# Editing a nanobody against a head-tail adaptor protein

Target, a head-tail adaptor protein from the Terrabacteria group: MGYFTNLLTQRAVLKTVNGSDSDGRPNIIALDEIDCRIEFKHSLTVNSQGQELTSSGRLYTESVVKVDDILEIKDKEFKVINVNPYYPLADSICAVNEVYFA

Starting nanobody, numbered sequentially along the chain: QVQLVESGGGLVQPGGSLRLSCAASGFTFSRFSMNWYRQVPGQGLEWVTSIGRTGYTSYADSVKGRFTVSRDNPKSTVSLQMNSLKPEDTGVYYCMAIRRRPSDEYHWGQGTQVTVSS

Computed backbone of the complex, before any changes:
Amino acid sequence: MGYFTNLLTQRAVLKTVNGSDSDGRPNIIALDEIDCRIEFKHSLTVNSQGQELTSSGRLYTESVVKVDDILEIKDKEFKVINVNPYYPLADSICAVNEVYFA
Amino acid sequence: QVQLVESGGGLVQPGGSLRLSCAASGFTFSRFSMNWYRQVPGQGLEWVTSIGRTGYTSYADSVKGRFTVSRDNPKSTVSLQMNSLKPEDTGVYYCMAIRRRPSDEYHWGQGTQVTVSS
């Protein structure tokens, strides 16, 4: 059980993306439901390359999420723009990911 | 031993129907989302439809209104009802189980052939 499991009571659809087709549409290679907590709040995030990005919101999940994946929340699609993993203990297997989307 | 076994494929005329089934064993089926893919000759794998752990469904535009996915957790099966079949639906259909918590876990079936031709 994850450190934040009892707080992750919402659901979103995660569409795993691998590249784009010839028309520029994302190639969806998997779809899963994820348990999460969603905050729709305009904010800034800084990715691992030091770039400052503007988000429409963020969510917390114990699920694996990658930049450029697509989140569907209440029939709207958002692109994952940054993912910040959090490990409450150095040897913990229970990570929560702070996921920024726009 | 993890297994996903598809069945129900075959030869059908355009406009016909088929029902595919995927039987799962060796893992906790109810913890996984289930996906259907197809391999069209000369093309890569194409995602067809998904059904989530709670029954949420999503379909590729090319199959919406014609295909219906369902799952039966007590029987550890996912099914794909395919109606109004077209020649472009021909291919090998695979089921795939996915769980992305705490880490990625994917299980693939061996596939079942669907052929739509006159």
């Amino acid at each position: 059980m994850g450190y934040f499991t009892n707080l992750l009571t919402q659901r979103a659809v995660l569409k795993t993306v691998n590249g784009s087709d010839s028309d520029g549409r994302p190639n969806i290679i998997a779809l899963d439901e994820i348990d999460c907590r969603i905050e729709f709040k305009h904010s800034l995030t800084v990715n691992s390359q030091g770039q400052e990005l503007t988000s429409s919101g963020r969510l917390y999940t114990e699920s694996v999420v990658k930049v450029d994946d697509i989140l569907e929340i209440k029939d709207k699609e958002f692109k994952v723009i940054n993912v910040n993993p959090y490990y409450p203990l150095a040897d913990s297997i229970c990570a929560v990911n702070e996921v920024y989307f726009a | 031993q993890v297994q996903l076994v598809e069945s129900g494929g075959g030869l059908v005329q355009p406009g016909g129907s088929l029902r595919l089934s995927c039987a799962a064993s060796g893992f906790t089926f109810s913890r996984f989302s289930m996906n259907w893919y197809r391999q069209v000759p000369g093309q890569g794998l194409e995602w067809v439809t998904s059904i989530g752990r709670t029954g949420y469904t999503s379909y590729a535009d090319s199959v919406k209104g014609r295909f219906t996915v369902s799952r039966d957790n007590p029987k550890s099966t996912v099914s794909l009802q395919m109606n109004s079949l077209k020649p472009e639906d021909t291919g090998v259909y695979y089921c795939m189980a996915i769980r992305r918590r705490p880490s990625d876990e994917y299980h693939w079936g061996q596939g079942t052939q669907v052929t739509v031709s006159s």

All structures and binding outcomes here were predicted by computation, and none came from an assay.

## T54H and I98L

For T54H with I98L, the predicted call was better, and this mutant became the baseline. In CDR2, H54 gave up threonine's side-chain hydrogen bond to target E33 but rested against both E33 and R11, while binder G55 and Y56 gained backbone hydrogen bonds to E33. In CDR3, residue 98 only grazed the target before and after. Neither edit could be credited alone.

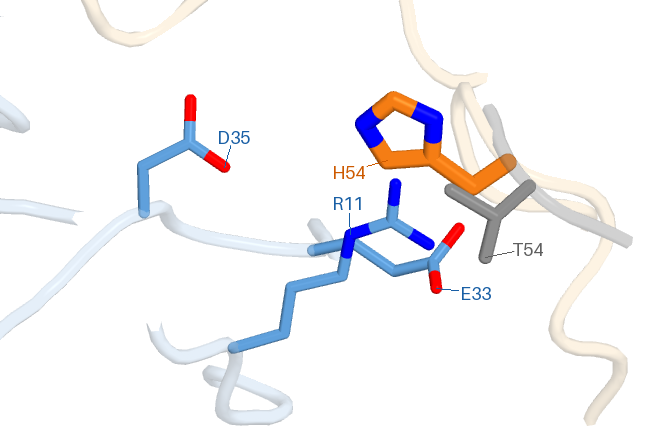
T54H beside target R11, E33 and D35, with the old side chain gray, the new one orange and target residues blue. These views use one predicted model apiece and draw its polar contacts as dashes; a bond that most other predictions lack is treated as absent in the text.

## H54F and S103A

With H54F and S103A, the modelled bond with the target was stronger than in the baseline, and both edits were kept. F54 held the same contacts with target R11 and E33, perhaps covering their aliphatic stems better. In CDR3, residue 103 still only brushed target V64, while binder R101 gained contact with target C94.

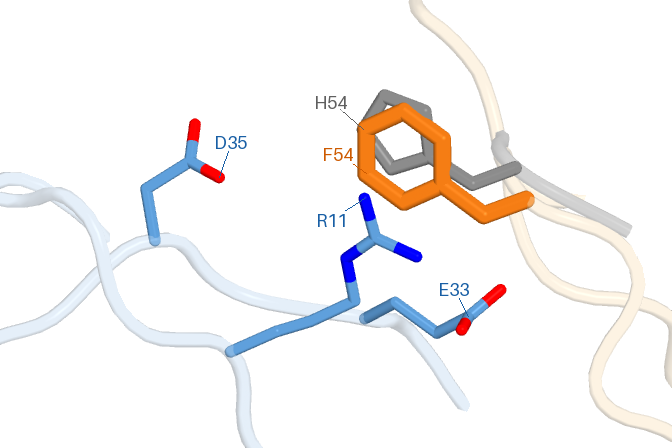
H54F with target R11, E33 and D35.

## F54H and R100K

The model said F54H with R100K weakened the interface. Histidine retained the contacts at position 54. In CDR3, lysine kept the backbone hydrogen bond with target V64 and reached target L14, but lost arginine's hydrogen bond to target T16. Either edit could have been responsible, and both were dropped.

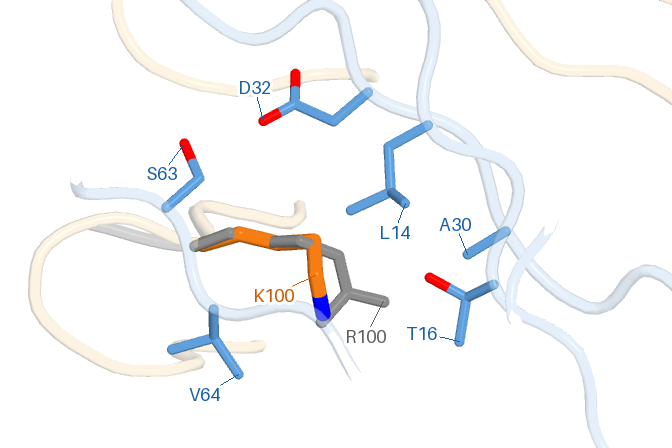
R100K among target L14, T16, A30, D32, S63 and V64.

## R100L

Once R100L alone was in the sequence, predicted affinity was lower, so arginine stayed. Leucine preserved the backbone bond with target V64 but lost the side-chain contact there and could not hydrogen-bond to target T16. Binder R101 also lost its bond to target T5. New contacts elsewhere apparently did not compensate.

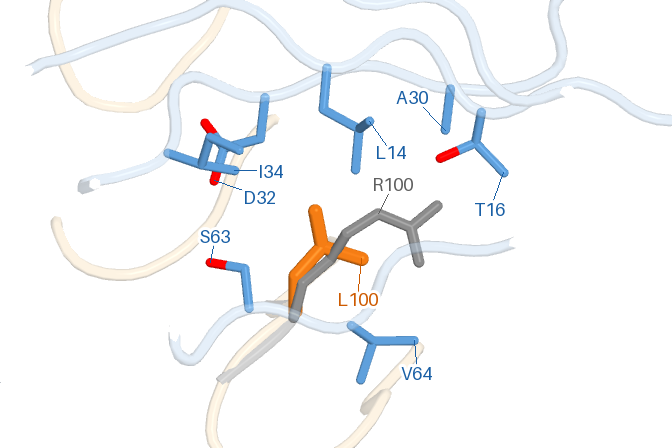
R100L among target L14, T16, A30, D32, I34, S63 and V64.

## S33N, G52R and R53K

The mutant carrying S33N, G52R and R53K behaved in the model as a severely compromised binder, with no reliable placement on the target. In the baseline, S33 in CDR1 had hydrogen-bonded to the backbone of target L31, and R53 in CDR2 had formed salt bridges with target D32 and D35. Neighboring G52 lay near target L31 and E33, where arginine may not have fitted.

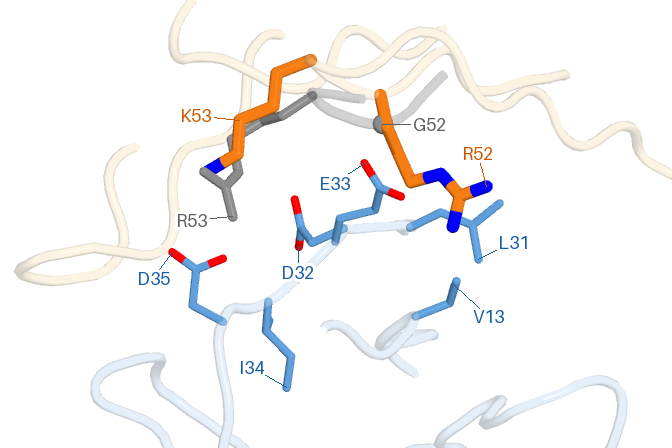
R53K and G52R with target V13, L31, D32, E33, I34 and D35.

## F54E and L98V

Next to the baseline, the F54E and L98V mutant was predicted to bind far worse. E54 gained a salt bridge with target R11, but sat close to the equally negative target E33 and lost its backbone bond to it. Charge repulsion plausibly outweighed the new pairing, although V98, which still only skimmed target A30, may have contributed.

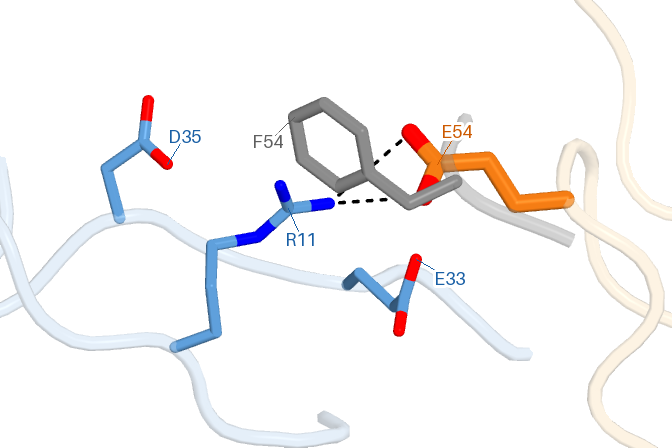
F54E with target R11, E33 and D35.

## S33R, S50W and F54M

For S33R, S50W and F54M, the computed call was far worse, and no convincing complex emerged. Binder S33 had lain against target D32, and S50 in CDR2 against target L31. Much larger side chains may have crowded that strand, while methionine removed the ring that had covered target R11 and E33.

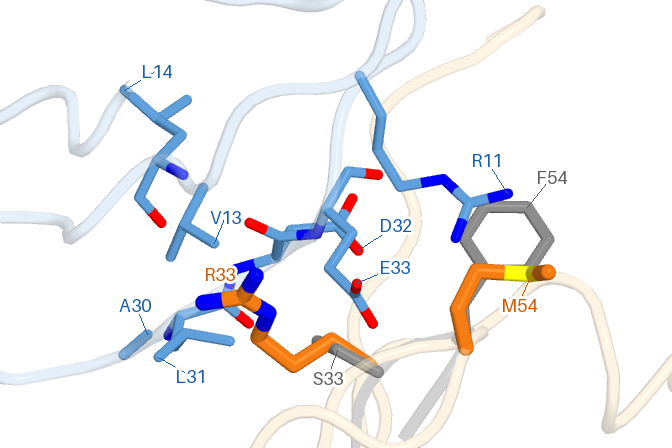
F54M and S33R laid onto the earlier design's pose, near target R11, V13 and L31 to E33.

## G55H and R101S

With G55H and R101S, the predicted bond with the target was weaker than in the baseline. H55 kept the backbone bond to target E33. S101 touched target S63 but lost arginine's salt bridge with E62, hydrogen bond to T5 and contact with C94. The shortened side chain was the likelier cause, though it was not tested alone.

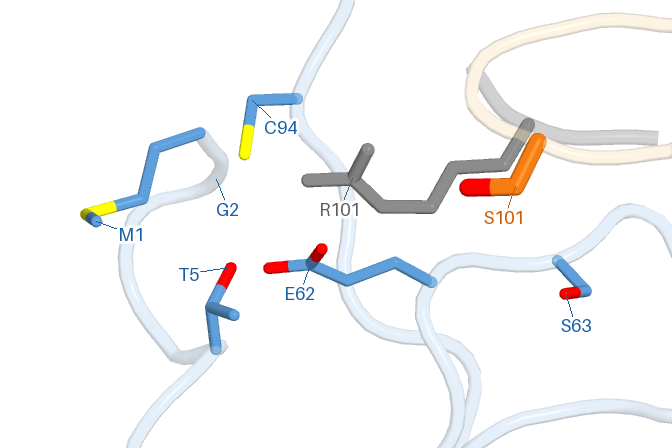
R101S with target M1, G2, T5, E62, S63 and C94.

## R101N and P102M

The model said R101N with P102M greatly weakened the interface, leaving the binding position uncertain. Asparagine lacked the charge that had paired R101 with target E62. Methionine replaced a proline that had touched target C94 and may have stiffened CDR3.

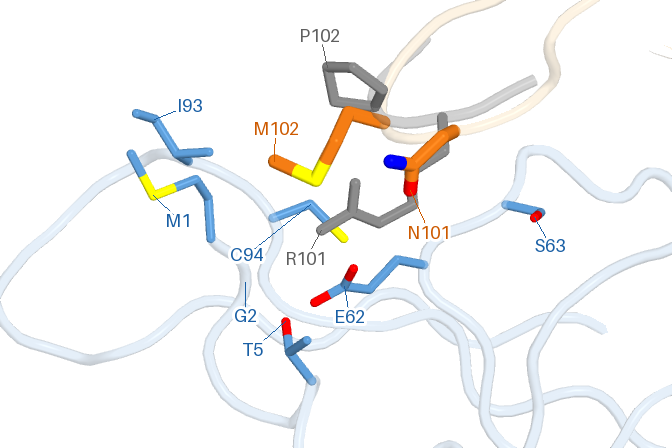
R101N and P102M near target T5, E62, I93 and C94.

## F54S and R100K

Once F54S and R100K were in the sequence, expected affinity was far lower. S54 hydrogen-bonded to target E33 but no longer rested against it or R11, and binder G55 and Y56 lost their backbone bonds to E33. K100 again lost the bond to target T16. The same lysine had done less harm alongside H54, suggesting that a ring at 54 was worth more than a small polar group.

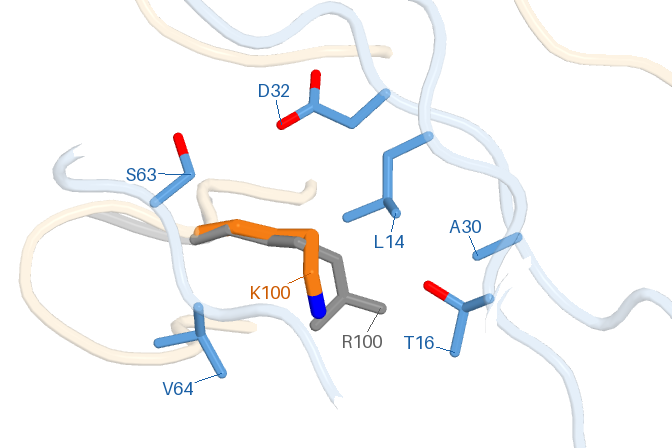
R100K among target L14, T16, A30, D32, S63 and V64.

## D104E

Mutant D104E behaved in the model as a binder about equivalent to the baseline, and was not kept. The longer CDR3 side chain stayed against target V64 and added a salt bridge with target K66. Such a pair may yield little when water solvates both charges well.

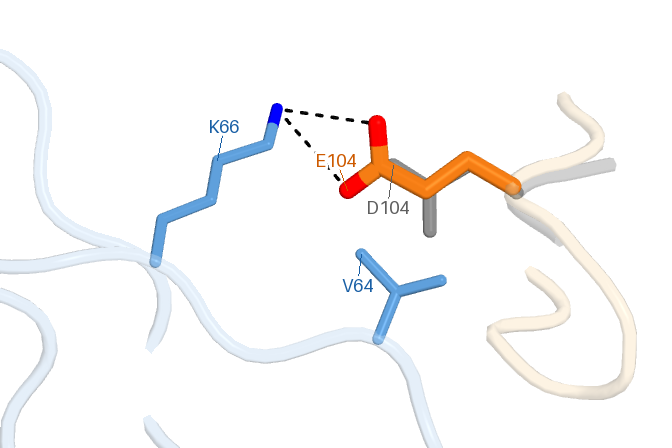
D104E with target V64 and K66.

## N35H and D104R

Next to the baseline, the N35H and D104R mutant was predicted to bind far worse, and it could not be placed reliably. N35 in CDR1 had lightly touched target A30 and L31, perhaps leaving little room for a ring. R104 would have brought positive charge near target K66.

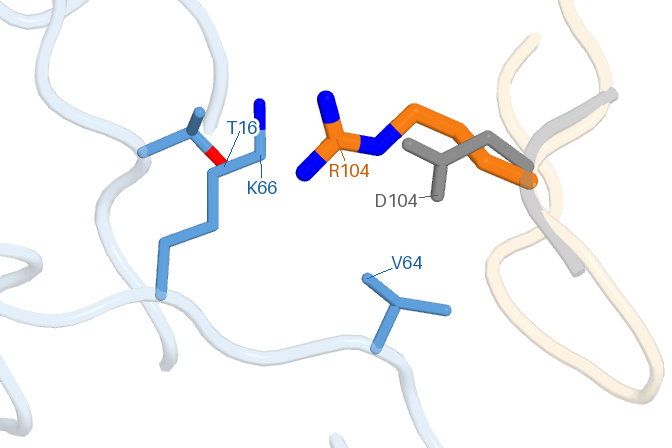
D104R with target T16, V64 and K66.

## N35V and P102M

For N35V with P102M, the predicted call was far worse, again without a trustworthy complex. Valine removed a polar group near target A30 and L31, and methionine replaced the proline beside target C94. Both mutants containing P102M had fared badly, but each had carried another edit.

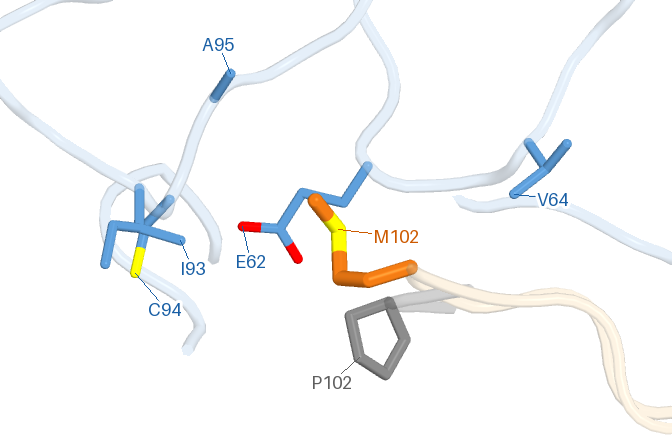
P102M with target E62, V64, I93, C94 and A95.

## S58L

With S58L, the computed bond with the target was stronger, and this mutant became the baseline. In CDR2, serine had scarcely reached target L31, whereas leucine lay against both L31 and target K15. Burying more nonpolar surface probably explained the gain, which came even though binder R101 lost contact with target C94.

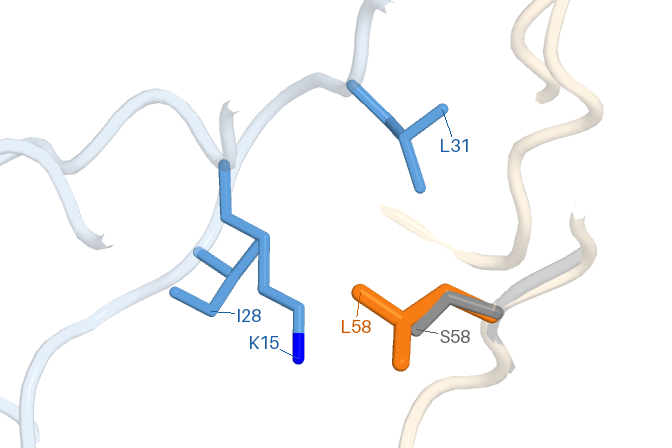
S58L with target K15, I28 and L31.

## R99N and R100L

The model said R99N with R100L weakened the interface. Position 99 in CDR3 had no persistent target contact in either form. L100 stayed against target V64 but lost arginine's hydrogen bond to T16, contact with D32 and salt bridge with D69, consistent with the earlier cost of R100L alone.

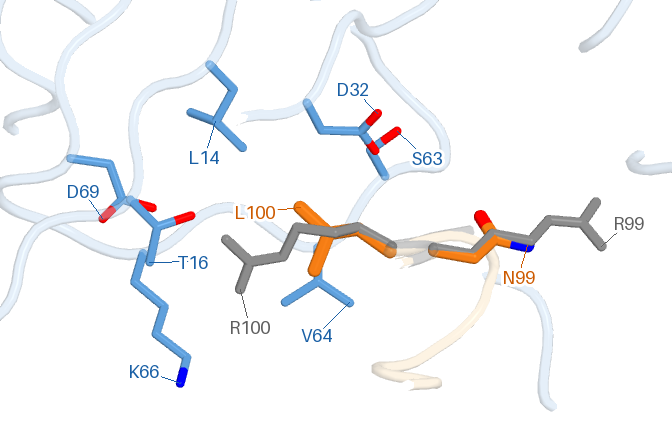
R100L and R99N near target T16, D32, V64 and D69.

## G52D and R100A

Once G52D and R100A were in the sequence, predicted affinity was far lower, and the model found no dependable binding position. Aspartate would have added bulk and negative charge near target E33. Alanine removed the side chain that had reached target T16, D32, V64 and D69.

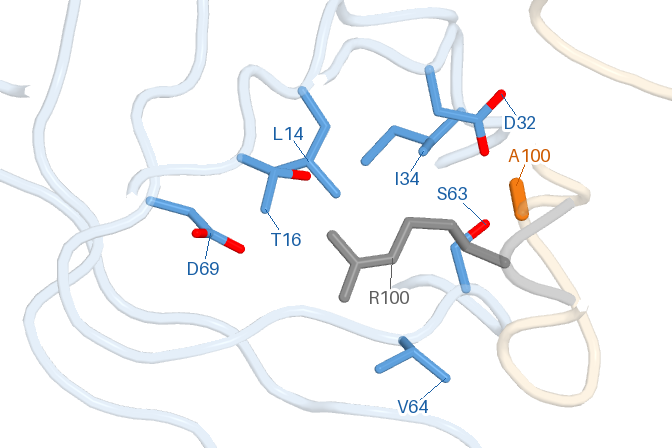
R100A laid onto the earlier design's pose, near target T16, D32, V64 and D69.

## R100L, P102Y and Y106R

The mutant with R100L, P102Y and Y106R behaved in the model as an improved binder and became the baseline. L100 lost the polar links to target T16 and D69 but remained against D32 and V64. Where proline had only touched target C94, Y102 also lay against E62 and hydrogen-bonded to its side chain, its backbone and the backbone of target G2. Unlike proline, tyrosine has a backbone NH to donate.

Position 106, also in CDR3, made no lasting target contact before or after. Since R100L had hurt on its own, Y102 was the likeliest source of the gain, though no mutant isolated it.

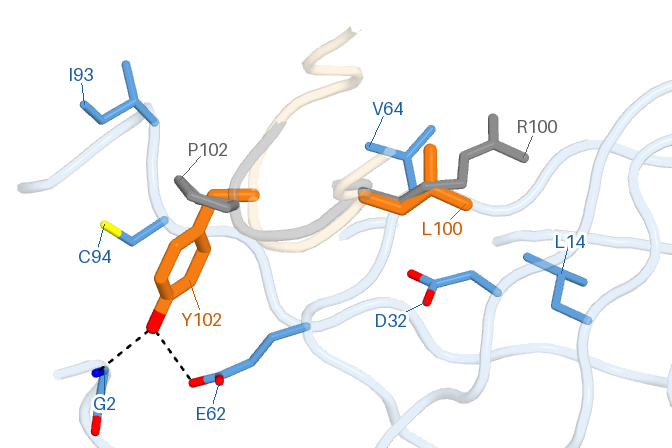
R100L and P102Y near target G2, D32, E62, V64 and C94.

## G55N and L98V

Next to the baseline, the G55N and L98V mutant was predicted to bind worse. N55 kept the backbone bond to target E33, and V98 only grazed target L31. Binder S33 and N35, however, lost their hydrogen bonds to the L31 backbone. The edited residues' own contacts did not explain this, and a shift in how the nanobody sat was one possibility.

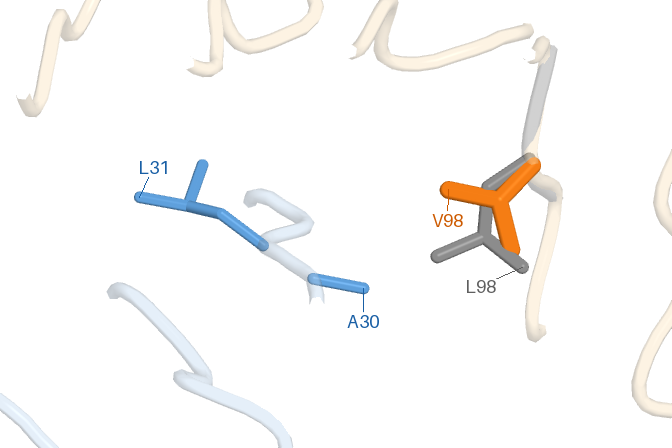
L98V with target A30 and L31.

## S50Y and R53N

For S50Y with R53N, the modelled call was far worse, with no credible arrangement of the complex. Tyrosine may have been too large for serine's place against target L31, and neutral asparagine could not replace arginine's salt bridges with target D32 and D35.

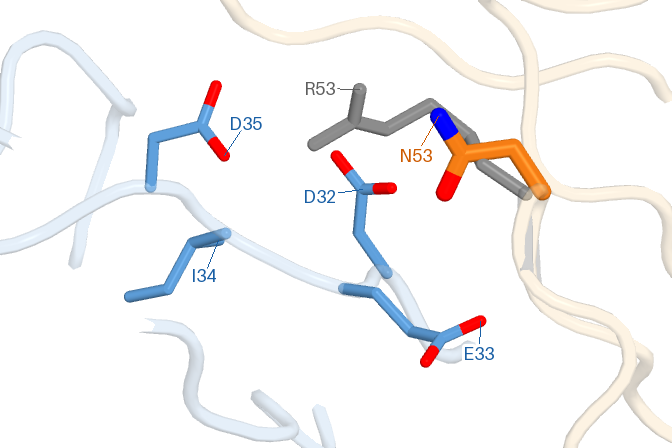
R53N laid onto the earlier design's pose, with target D32, E33, I34 and D35.

## The resulting design

The best design was the R100L, P102Y and Y106R mutant, which also carried T54F, S58L, I98L and S103A. It was predicted to bind far better than the starting nanobody, with a confidently modelled interface.

Final sequence: QVQLVESGGGLVQPGGSLRLSCAASGFTFSRFSMNWYRQVPGQGLEWVTSIGRFGYTLYADSVKGRFTVSRDNPKSTVSLQMNSLKPEDTGVYYCMALRLRYADERHWGQGTQVTVSS

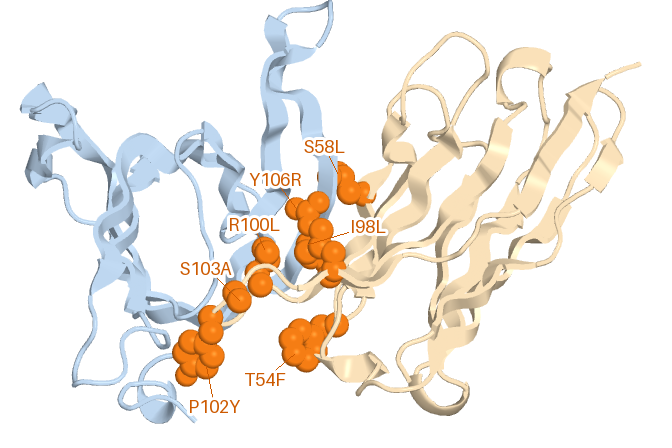
The whole final complex, with the target pale blue, the binder pale orange and side chains that differ from the start as orange spheres.

## What this target wanted from a binder

The predictions favored a binder that followed the target strand from I28 to D35. Binder S33, N35 and framework Y37 hydrogen-bonded to its backbone, framework W47 covered I28 and I29, and binder residues 53 to 56 gripped target E33. The favored side chains were arginine at 53 for target D32 and D35, aromatic rings at 54 and 56 over target R11, V13 and E33, and leucine at 58 against target K15 and L31.

In CDR3, the predictions favored arginine at 101 and tyrosine at 102 around target E62. Position 100 kept a backbone bond with target V64 in every well-placed design. Arginine there beat leucine in the direct comparison, and leucine was carried forward only alongside Y102 and R106.

The predictions argued against larger residues at binder positions 33, 50 and 52, replacing N35, an acidic or small residue at 54, valine at 98, methionine at 102, positive charge at 104, and losing R53 or R101. These warnings came from combined edits, so each remained an inference.